User: The target is a DUF2023 domain-containing protein from Bacteroidota.

Target sequence: MNRSTSLKLGIDNSDRMRVTCAEYKSAEMQILMHHVYEYKKGLRNLVLHTMHMKEQYKTEELLKRRGISFITQALSSSKINVFFGDSKCVSIIKSFGNKNLNEFSDEEDFILGTMLGYDRMQQCERFLKRKELQSKALFCHMNSTKSHS

Starting minibinder: MDFEKGLDVFEKLPENEKELVRRIIKDYRELKEILDSGAYKSEKQKDLFEFDAMMLEDGWEELIKSR

Predicted complex (target, then binder):
Amino acid sequence: MNRSTSLKLGIDNSDRMRVTCAEYKSAEMQILMHHVYEYKKGLRNLVLHTMHMKEQYKTEELLKRRGISFITQALSSSKINVFFGDSKCVSIIKSFGNKNLNEFSDEEDFILGTMLGYDRMQQCERFLKRKELQSKALFCHMNSTKSHS
Amino acid sequence: MDFEKGLDVFEKLPENEKELVRRIIKDYRELKEILDSGAYKSEKQKDLFEFDAMMLEDGWEELIKSR
């Protein structure tokens, strides 16, 4: 009858709880939960997390039952990006439209980096660099197309 | 955790899932006692216990709401 006799393992409570959680949550879902914890502690206002698309349904259900705003976007044939956190932050991301991060404008990229909590001066430097590269690319294109077409 | 919300669903679970839920509740109560009494040695350990408690609470909600 007592097949699961409790063993005195000498491990702390955290290790035992991890064993219990591993019975029903994959390692990817446990990583997601840690990001959720960071958000709920106020360490982050917006989280961007990349994961396998097979976890999308479970991730969306988890965020819904915890009342956390989110949006998911396809990243590749097998991966998704999940943005979640403060409802105002998520609404701003939704306003950018359905597109991948590499399609974000310089302004959208700056807003995202700021909301993710990245260093503000680094985000300013990144913004100016992206604008410089964009201007340079346009100038080179205009000079290379001298045809009247 | 809201035991009243889940009691009807719990009674319908297969026995292996009932046992998992019992362990979740036991572990959650133990963590809450540790947190409430301050029986942790650092802020880092407190954060780990709070995280584990959140995971157990979500496990309860997932198992109960999946029915």

Advisor: All structures and effects here are computed predictions, unconfirmed by experiment.

User: What does Glu50→Asn do in the binder's third helix?

Advisor: Glu50 rests against target Tyr37, hydrogen-bonds to it and forms a salt bridge with target Lys41. With the mutation, the modelled interaction gets stronger, and this mutant becomes the incumbent, the design that further mutations build on. Asn50 keeps only the packing against Tyr37, and the binder shifts position. The contacts alone don't explain the gain.

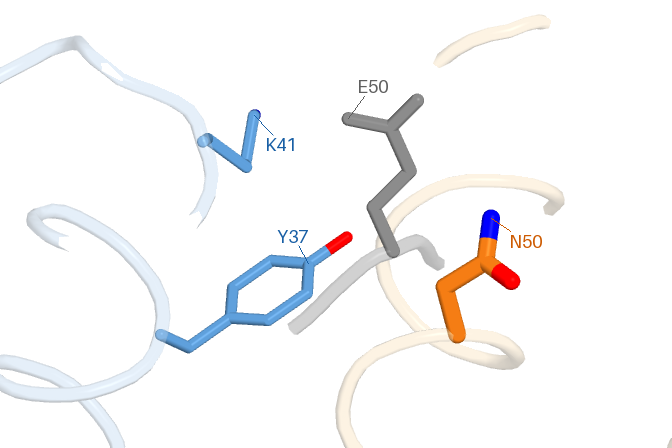
Glu50→Asn beside target Tyr37 and Lys41, with the old side chain gray, the new one orange and target residues blue. In every panel, a dashed line is a polar contact in that particular model; the text goes by what most predictions agree on, which may be fewer bonds.

User: What about Asp27→Phe + Phe51→Trp + Asp52→Leu?

Advisor: Asp27, in the second helix, hydrogen-bonds to target Thr20. Phe51 lies against target Met33, His34 and Tyr37, while Asp52 pairs with target Arg16 and touches Val19. The modelled interaction gets much weaker. The binder cannot be placed reliably, and this mutant alone doesn't show which mutation is responsible.

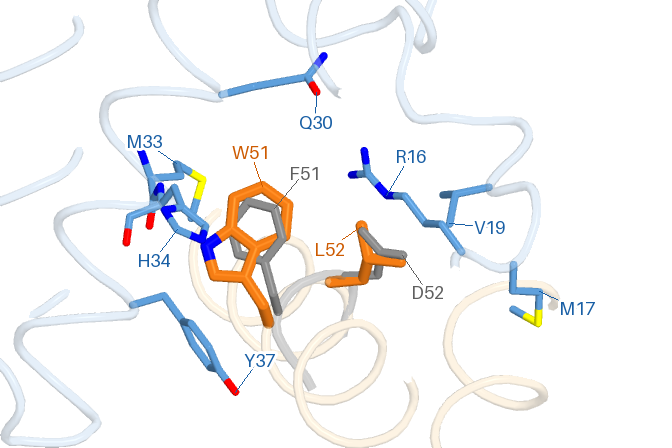
Phe51→Trp + Asp52→Leu overlaid on the incumbent's pose, near target Arg16, His34 and Tyr37.

User: And just Phe51→Trp + Asp52→Leu?

Advisor: The same aromatic contacts and salt bridge are at stake, but Asp27 stays. Now the modelled interaction gets much stronger, giving a new incumbent. The binder shifts: Trp51 meets target His34 and Tyr37, Leu52 meets target Ser14 and Arg18, and Asp27 takes over the bridge to target Arg16. Added nonpolar surface may help, though the two mutations share the credit. The comparison also singles out Asp27→Phe as the previous mutant's problem.

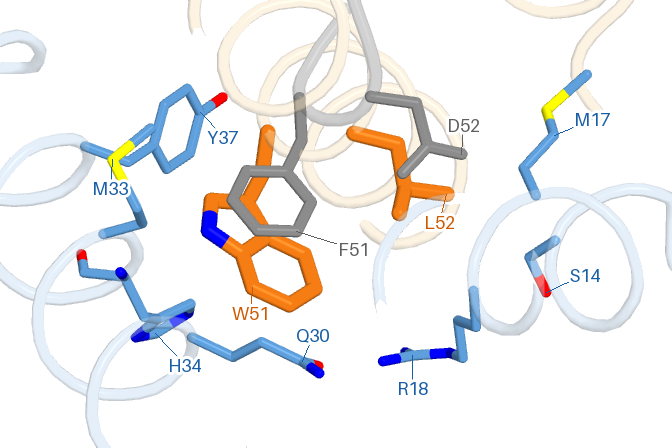
Phe51→Trp + Asp52→Leu with target Ser14, Arg18, His34 and Tyr37.

User: How does Lys26→Glu + Asp27→Phe + Leu31→Ala fare?

Advisor: Lys26 sits near the like charge of target Arg16, Asp27 engages target Arg16, Met17 and Thr20, and Leu31 also touches Met17. The result is a far weaker modelled interaction, with no dependable placement. Losing the aspartate's polar bonds probably outweighs any relief of charge repulsion.

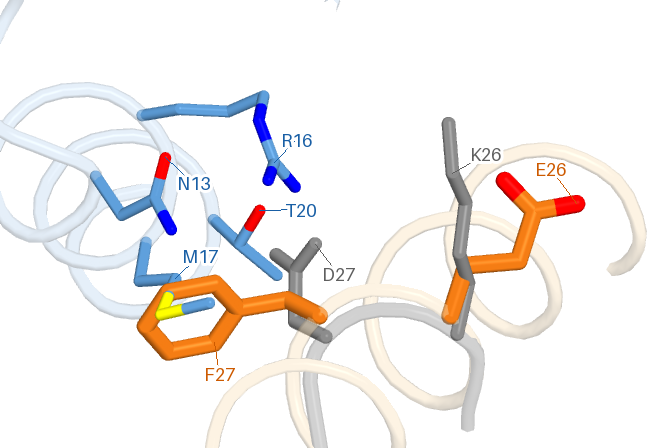
Lys26→Glu + Asp27→Phe overlaid on the incumbent's pose, near target Arg16, Met17 and Thr20.

User: What happens with Asp27→Phe + Lys41→Glu?

Advisor: Asp27 holds target Arg16 and Thr20, whereas the binder's own Lys41, in a loop, has no lasting partner. Again the modelled interaction gets much weaker, and the arrangement is uncertain. Phenylalanine can replace neither the salt bridge nor the hydrogen bond, which is the likely cost.

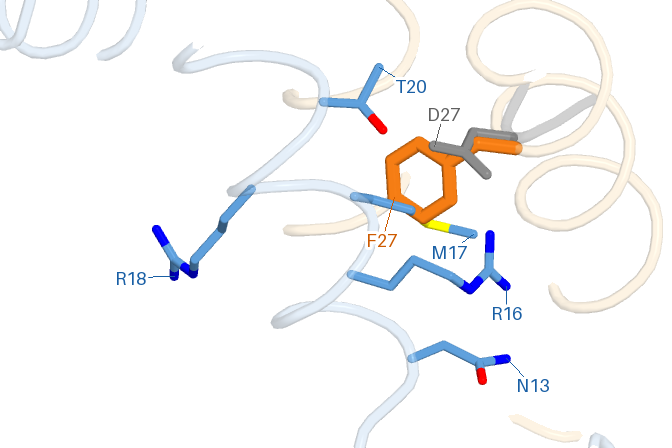
Asp27→Phe overlaid on the incumbent's pose, near target Arg16, Met17 and Thr20.

User: And Met54→Asp + Asp58→Leu, in the third helix?

Advisor: Met54 nestles against target Met33, Val36 and Tyr37. Asp58 bridges to target Lys25 and Arg65 and touches Met33 and Leu62. The swap makes the modelled interaction far weaker and leaves no trustworthy pose. Either mutation could hurt: one puts charge on a nonpolar patch, and the other removes an acid from between two basic residues.

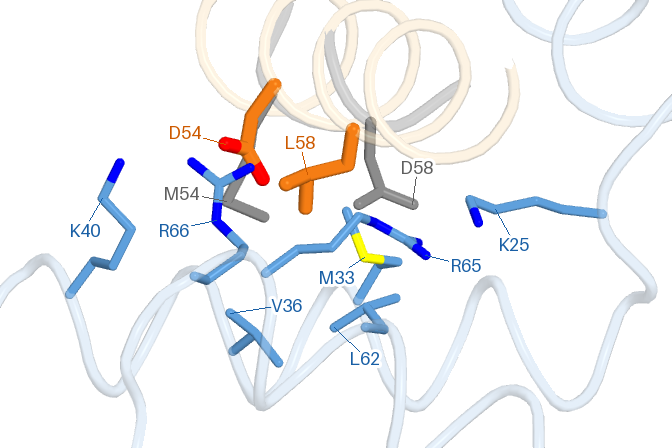
Met54→Asp + Asp58→Leu overlaid on the incumbent's pose, near target Lys25, Met33, Val36 and Arg65.

User: What comes of Glu30→Lys + Gln45→Lys + Asp58→Glu?

Advisor: Glu30 pairs with target Arg16 and touches Met17, Gln45 has no regular partner, and Asp58 bridges to target Lys25 and Arg65. The modelled interaction becomes much weaker, with the binder's position unresolved. Binder Lys30 may repel target Arg16, and the longer Glu58 may fit poorly, but their effects aren't separated.

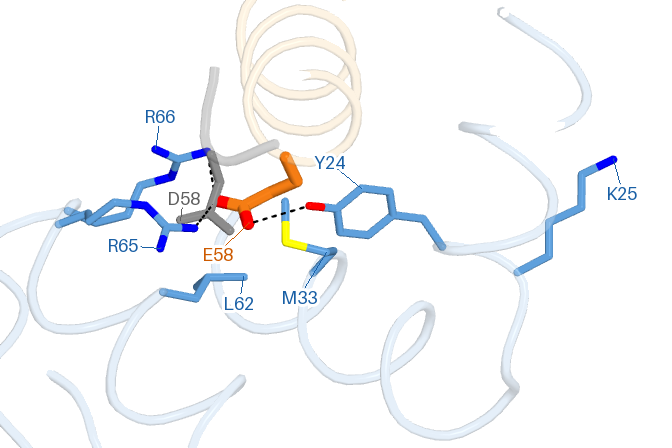
Asp58→Glu among target Lys25, Met33, Leu62 and Arg65.

User: How about Phe49→His + Met54→Leu?

Advisor: Phe49 only grazes target Ser14, and Met54 covers target Met33, Val36 and Tyr37. The modelled interaction is about the same, so the incumbent stays. His49 hydrogen-bonds to target Asp12, while Leu54 contacts target Met33, Tyr37, Lys40 and Arg66. Position 54 seems to accept another nonpolar side chain of similar size.

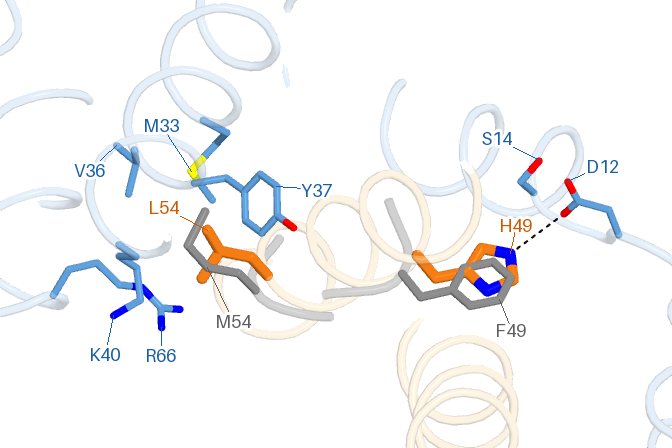
Phe49→His + Met54→Leu with target Asp12, Met33, Tyr37 and Lys40.

User: What does Leu20→Ala + Leu52→Phe do?

Advisor: Leu20, in the second helix, leans on target Glu23 and Tyr24, and Leu52 on target Ser14 and Arg18. Here the modelled interaction gets much weaker. In a shifted pose, Ala20 scarcely reaches target Tyr24, Phe52 meets target Met17, Arg18 and Cys21, and binder Met55 loses its backbone hydrogen bond to Tyr24. Lost packing at 20, extra bulk at 52, or both could be responsible.

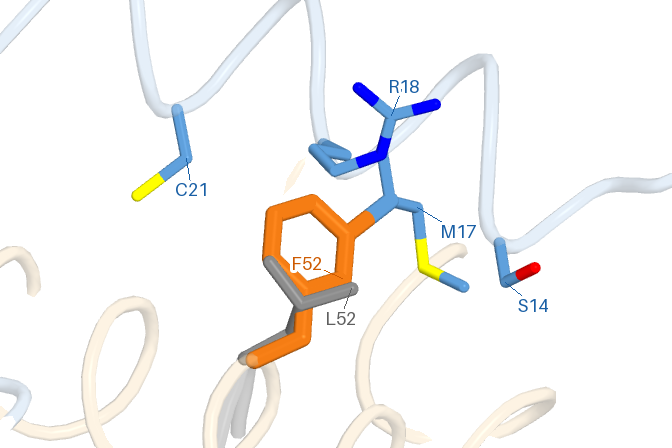
Leu52→Phe with target Ser14, Met17, Arg18 and Cys21.

User: And Asp27→Leu + Leu48→Ile + Leu52→Ile?

Advisor: Asp27 bonds to target Arg16 and Thr20, and both leucines touch target Arg18. A much weaker modelled interaction follows, without a credible pose. That fits a need for aspartate at 27, although isoleucine, branched close to the backbone, may also suit the helix less well.

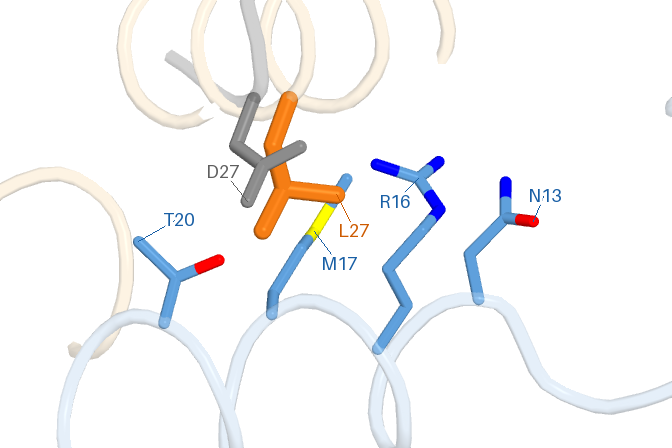
Asp27→Leu overlaid on the incumbent's pose, near target Arg16, Met17 and Thr20.

User: What about Trp51→Tyr + Leu52→Lys?

Advisor: Trp51 lies against target His34 and Tyr37, and Leu52 against target Ser14 and Arg18. The modelled interaction gets far weaker. Tyr51 keeps both partners, adds target Met33 and hydrogen-bonds to the backbone of target Gln30, but Lys52 finds no stable contact. Positive charge near target Arg18 is a plausible cause, though the smaller ring at 51 may contribute.

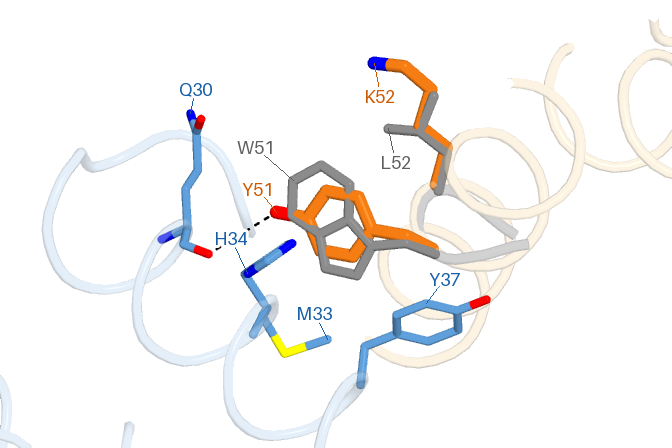
Trp51→Tyr + Leu52→Lys, with the old binder overlaid on the new pose, near target Gln30, Met33, His34 and Tyr37.

User: How does Met55→Ala + Asp58→Glu + Glu62→Ala turn out?

Advisor: Met55 sits among target Cys21, Gln30 and Met33. Both acids pair with target Lys25, and Asp58 also with target Arg65. These mutations leave the modelled interaction much weaker and the pose in doubt. The alanines presumably give up packing and a salt bridge. Asp58→Glu is again a suspect, but again it comes with other mutations.

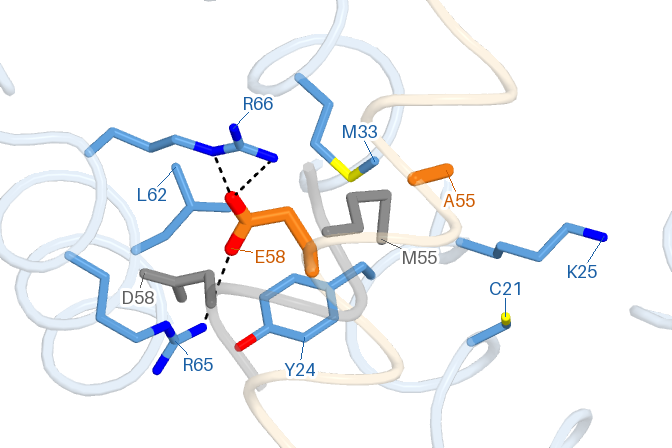
Met55→Ala + Asp58→Glu with target Cys21, Lys25, Met33 and Arg65.

User: And Ile34→Met + Phe49→His + Glu62→Thr?

Advisor: Ile34 has no consistent contact, Phe49 brushes target Ser14, and Glu62 pairs with target Lys25. The modelled interaction gets weaker. Met34 just reaches target Leu7 and Asn13, His49 has no lasting partner, and Thr62 skims target Arg65. Since His49 was tolerated earlier, the lost salt bridge is a likelier cause, though Met34 isn't ruled out.

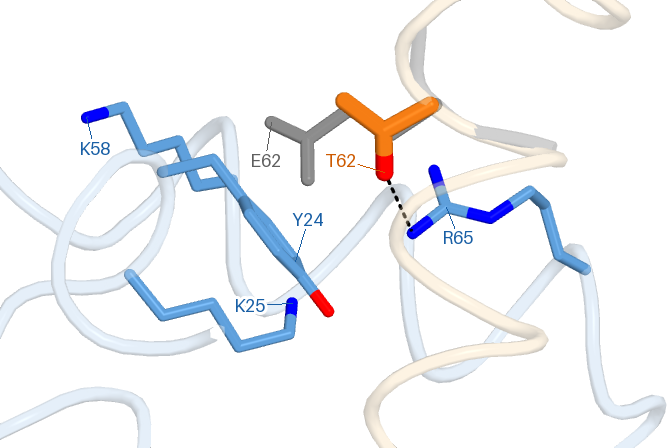
Glu62→Thr near target Lys25 and Arg65.

User: What does Lys41→Glu do alone?

Advisor: This binder loop lysine makes no persistent contact. Reversing its charge leaves the modelled interaction essentially unchanged, and the incumbent stands. Glu41 touches target Leu7, apparently to little effect. This points to Asp27→Phe as the source of the loss when the two were combined.

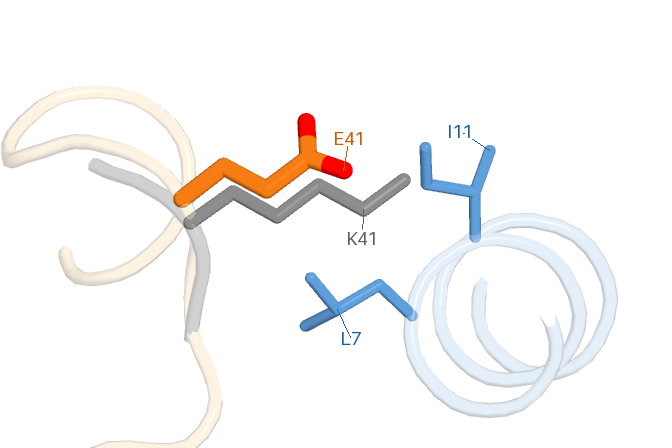
Lys41→Glu near target Leu7 and Ile11.

User: What about Leu31→Ala + Lys41→Glu + Phe49→Tyr?

Advisor: Leu31 touches target Met17, binder Lys41 lacks a regular partner, and Phe49 grazes target Ser14. The modelled interaction gets stronger, and all three mutations enter the incumbent. Ala31 still touches Met17, and Glu41 has no steady partner. Tyr49 hydrogen-bonds to the backbone of target Gly10 and settles against Asn13, Ser14 and Met17. These contacts offer a likely reason, but the smaller Ala31 may also help.

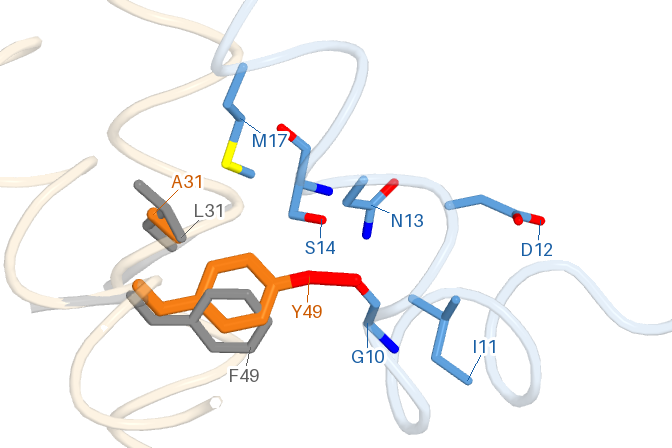
Leu31→Ala + Phe49→Tyr with target Gly10, Asn13, Ser14 and Met17.

User: And Gln45→Tyr + Tyr49→Phe?

Advisor: Gln45 lightly touches target Gly10, whose backbone bonds to binder Tyr49. The modelled interaction gets much weaker, and no reliable arrangement emerges. Losing the hydroxyl may matter, but earlier incumbents managed with Phe49, so bulky Tyr45 or the pairing with Ala31 could be involved.

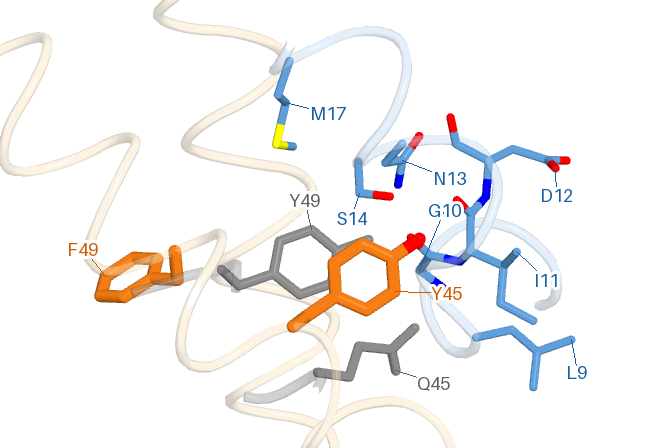
Gln45→Tyr + Tyr49→Phe overlaid on the incumbent's pose, near target Gly10, Asn13, Ser14 and Met17.

User: Which design comes out best?

Advisor: It carries Leu31→Ala + Lys41→Glu + Phe49→Tyr + Glu50→Asn + Phe51→Trp + Asp52→Leu. Its modelled interaction is much stronger than the starting design's, and its interface is predicted with confidence.

Final sequence: MDFEKGLDVFEKLPENEKELVRRIIKDYREAKEILDSGAYESEKQKDLYNWLAMMLEDGWEELIKSR

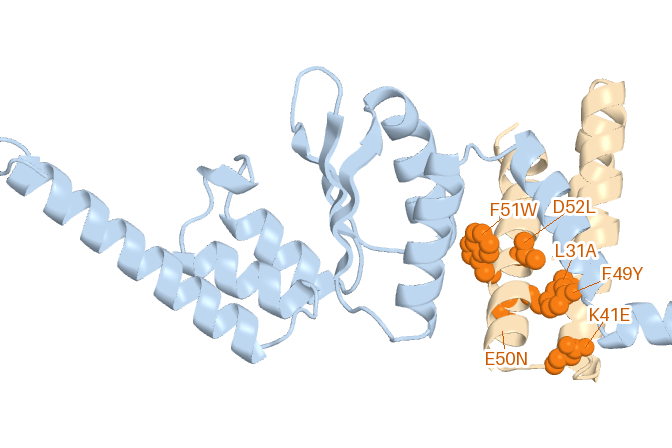
The final complex, with the target pale blue, the binder pale orange and the mutated side chains as orange spheres.

User: So what does this target want from a binder?

Advisor: The predictions favor nonpolar packing flanked by acids that meet the target's basic residues. On the binder's second helix, Asp27 has the clearest support, bonding to target Arg16 and Thr20. Glu30 shares that arginine, and Leu20 covers target Tyr24.

On the third helix, they favor Tyr49 reaching the backbone of target Gly10, neutral Asn50 and large aromatic Trp51 against target Tyr37, and aliphatic Leu52 by target Met17 and Arg18. Methionine or leucine at 54 and methionine at 55 cover target Met33, while Asp58 and Glu62 pair with target Lys25. Loop position 41 accepts either charge.

Above all, the predictions argue against phenylalanine at 27. Less certainly, because these mutations came in groups, they disfavor leucine at 27, positive charge at 30 or 52, an aromatic ring at 45 or 52, an acid at 54, alanine at 20 or 55, and replacing Asp58 or Glu62.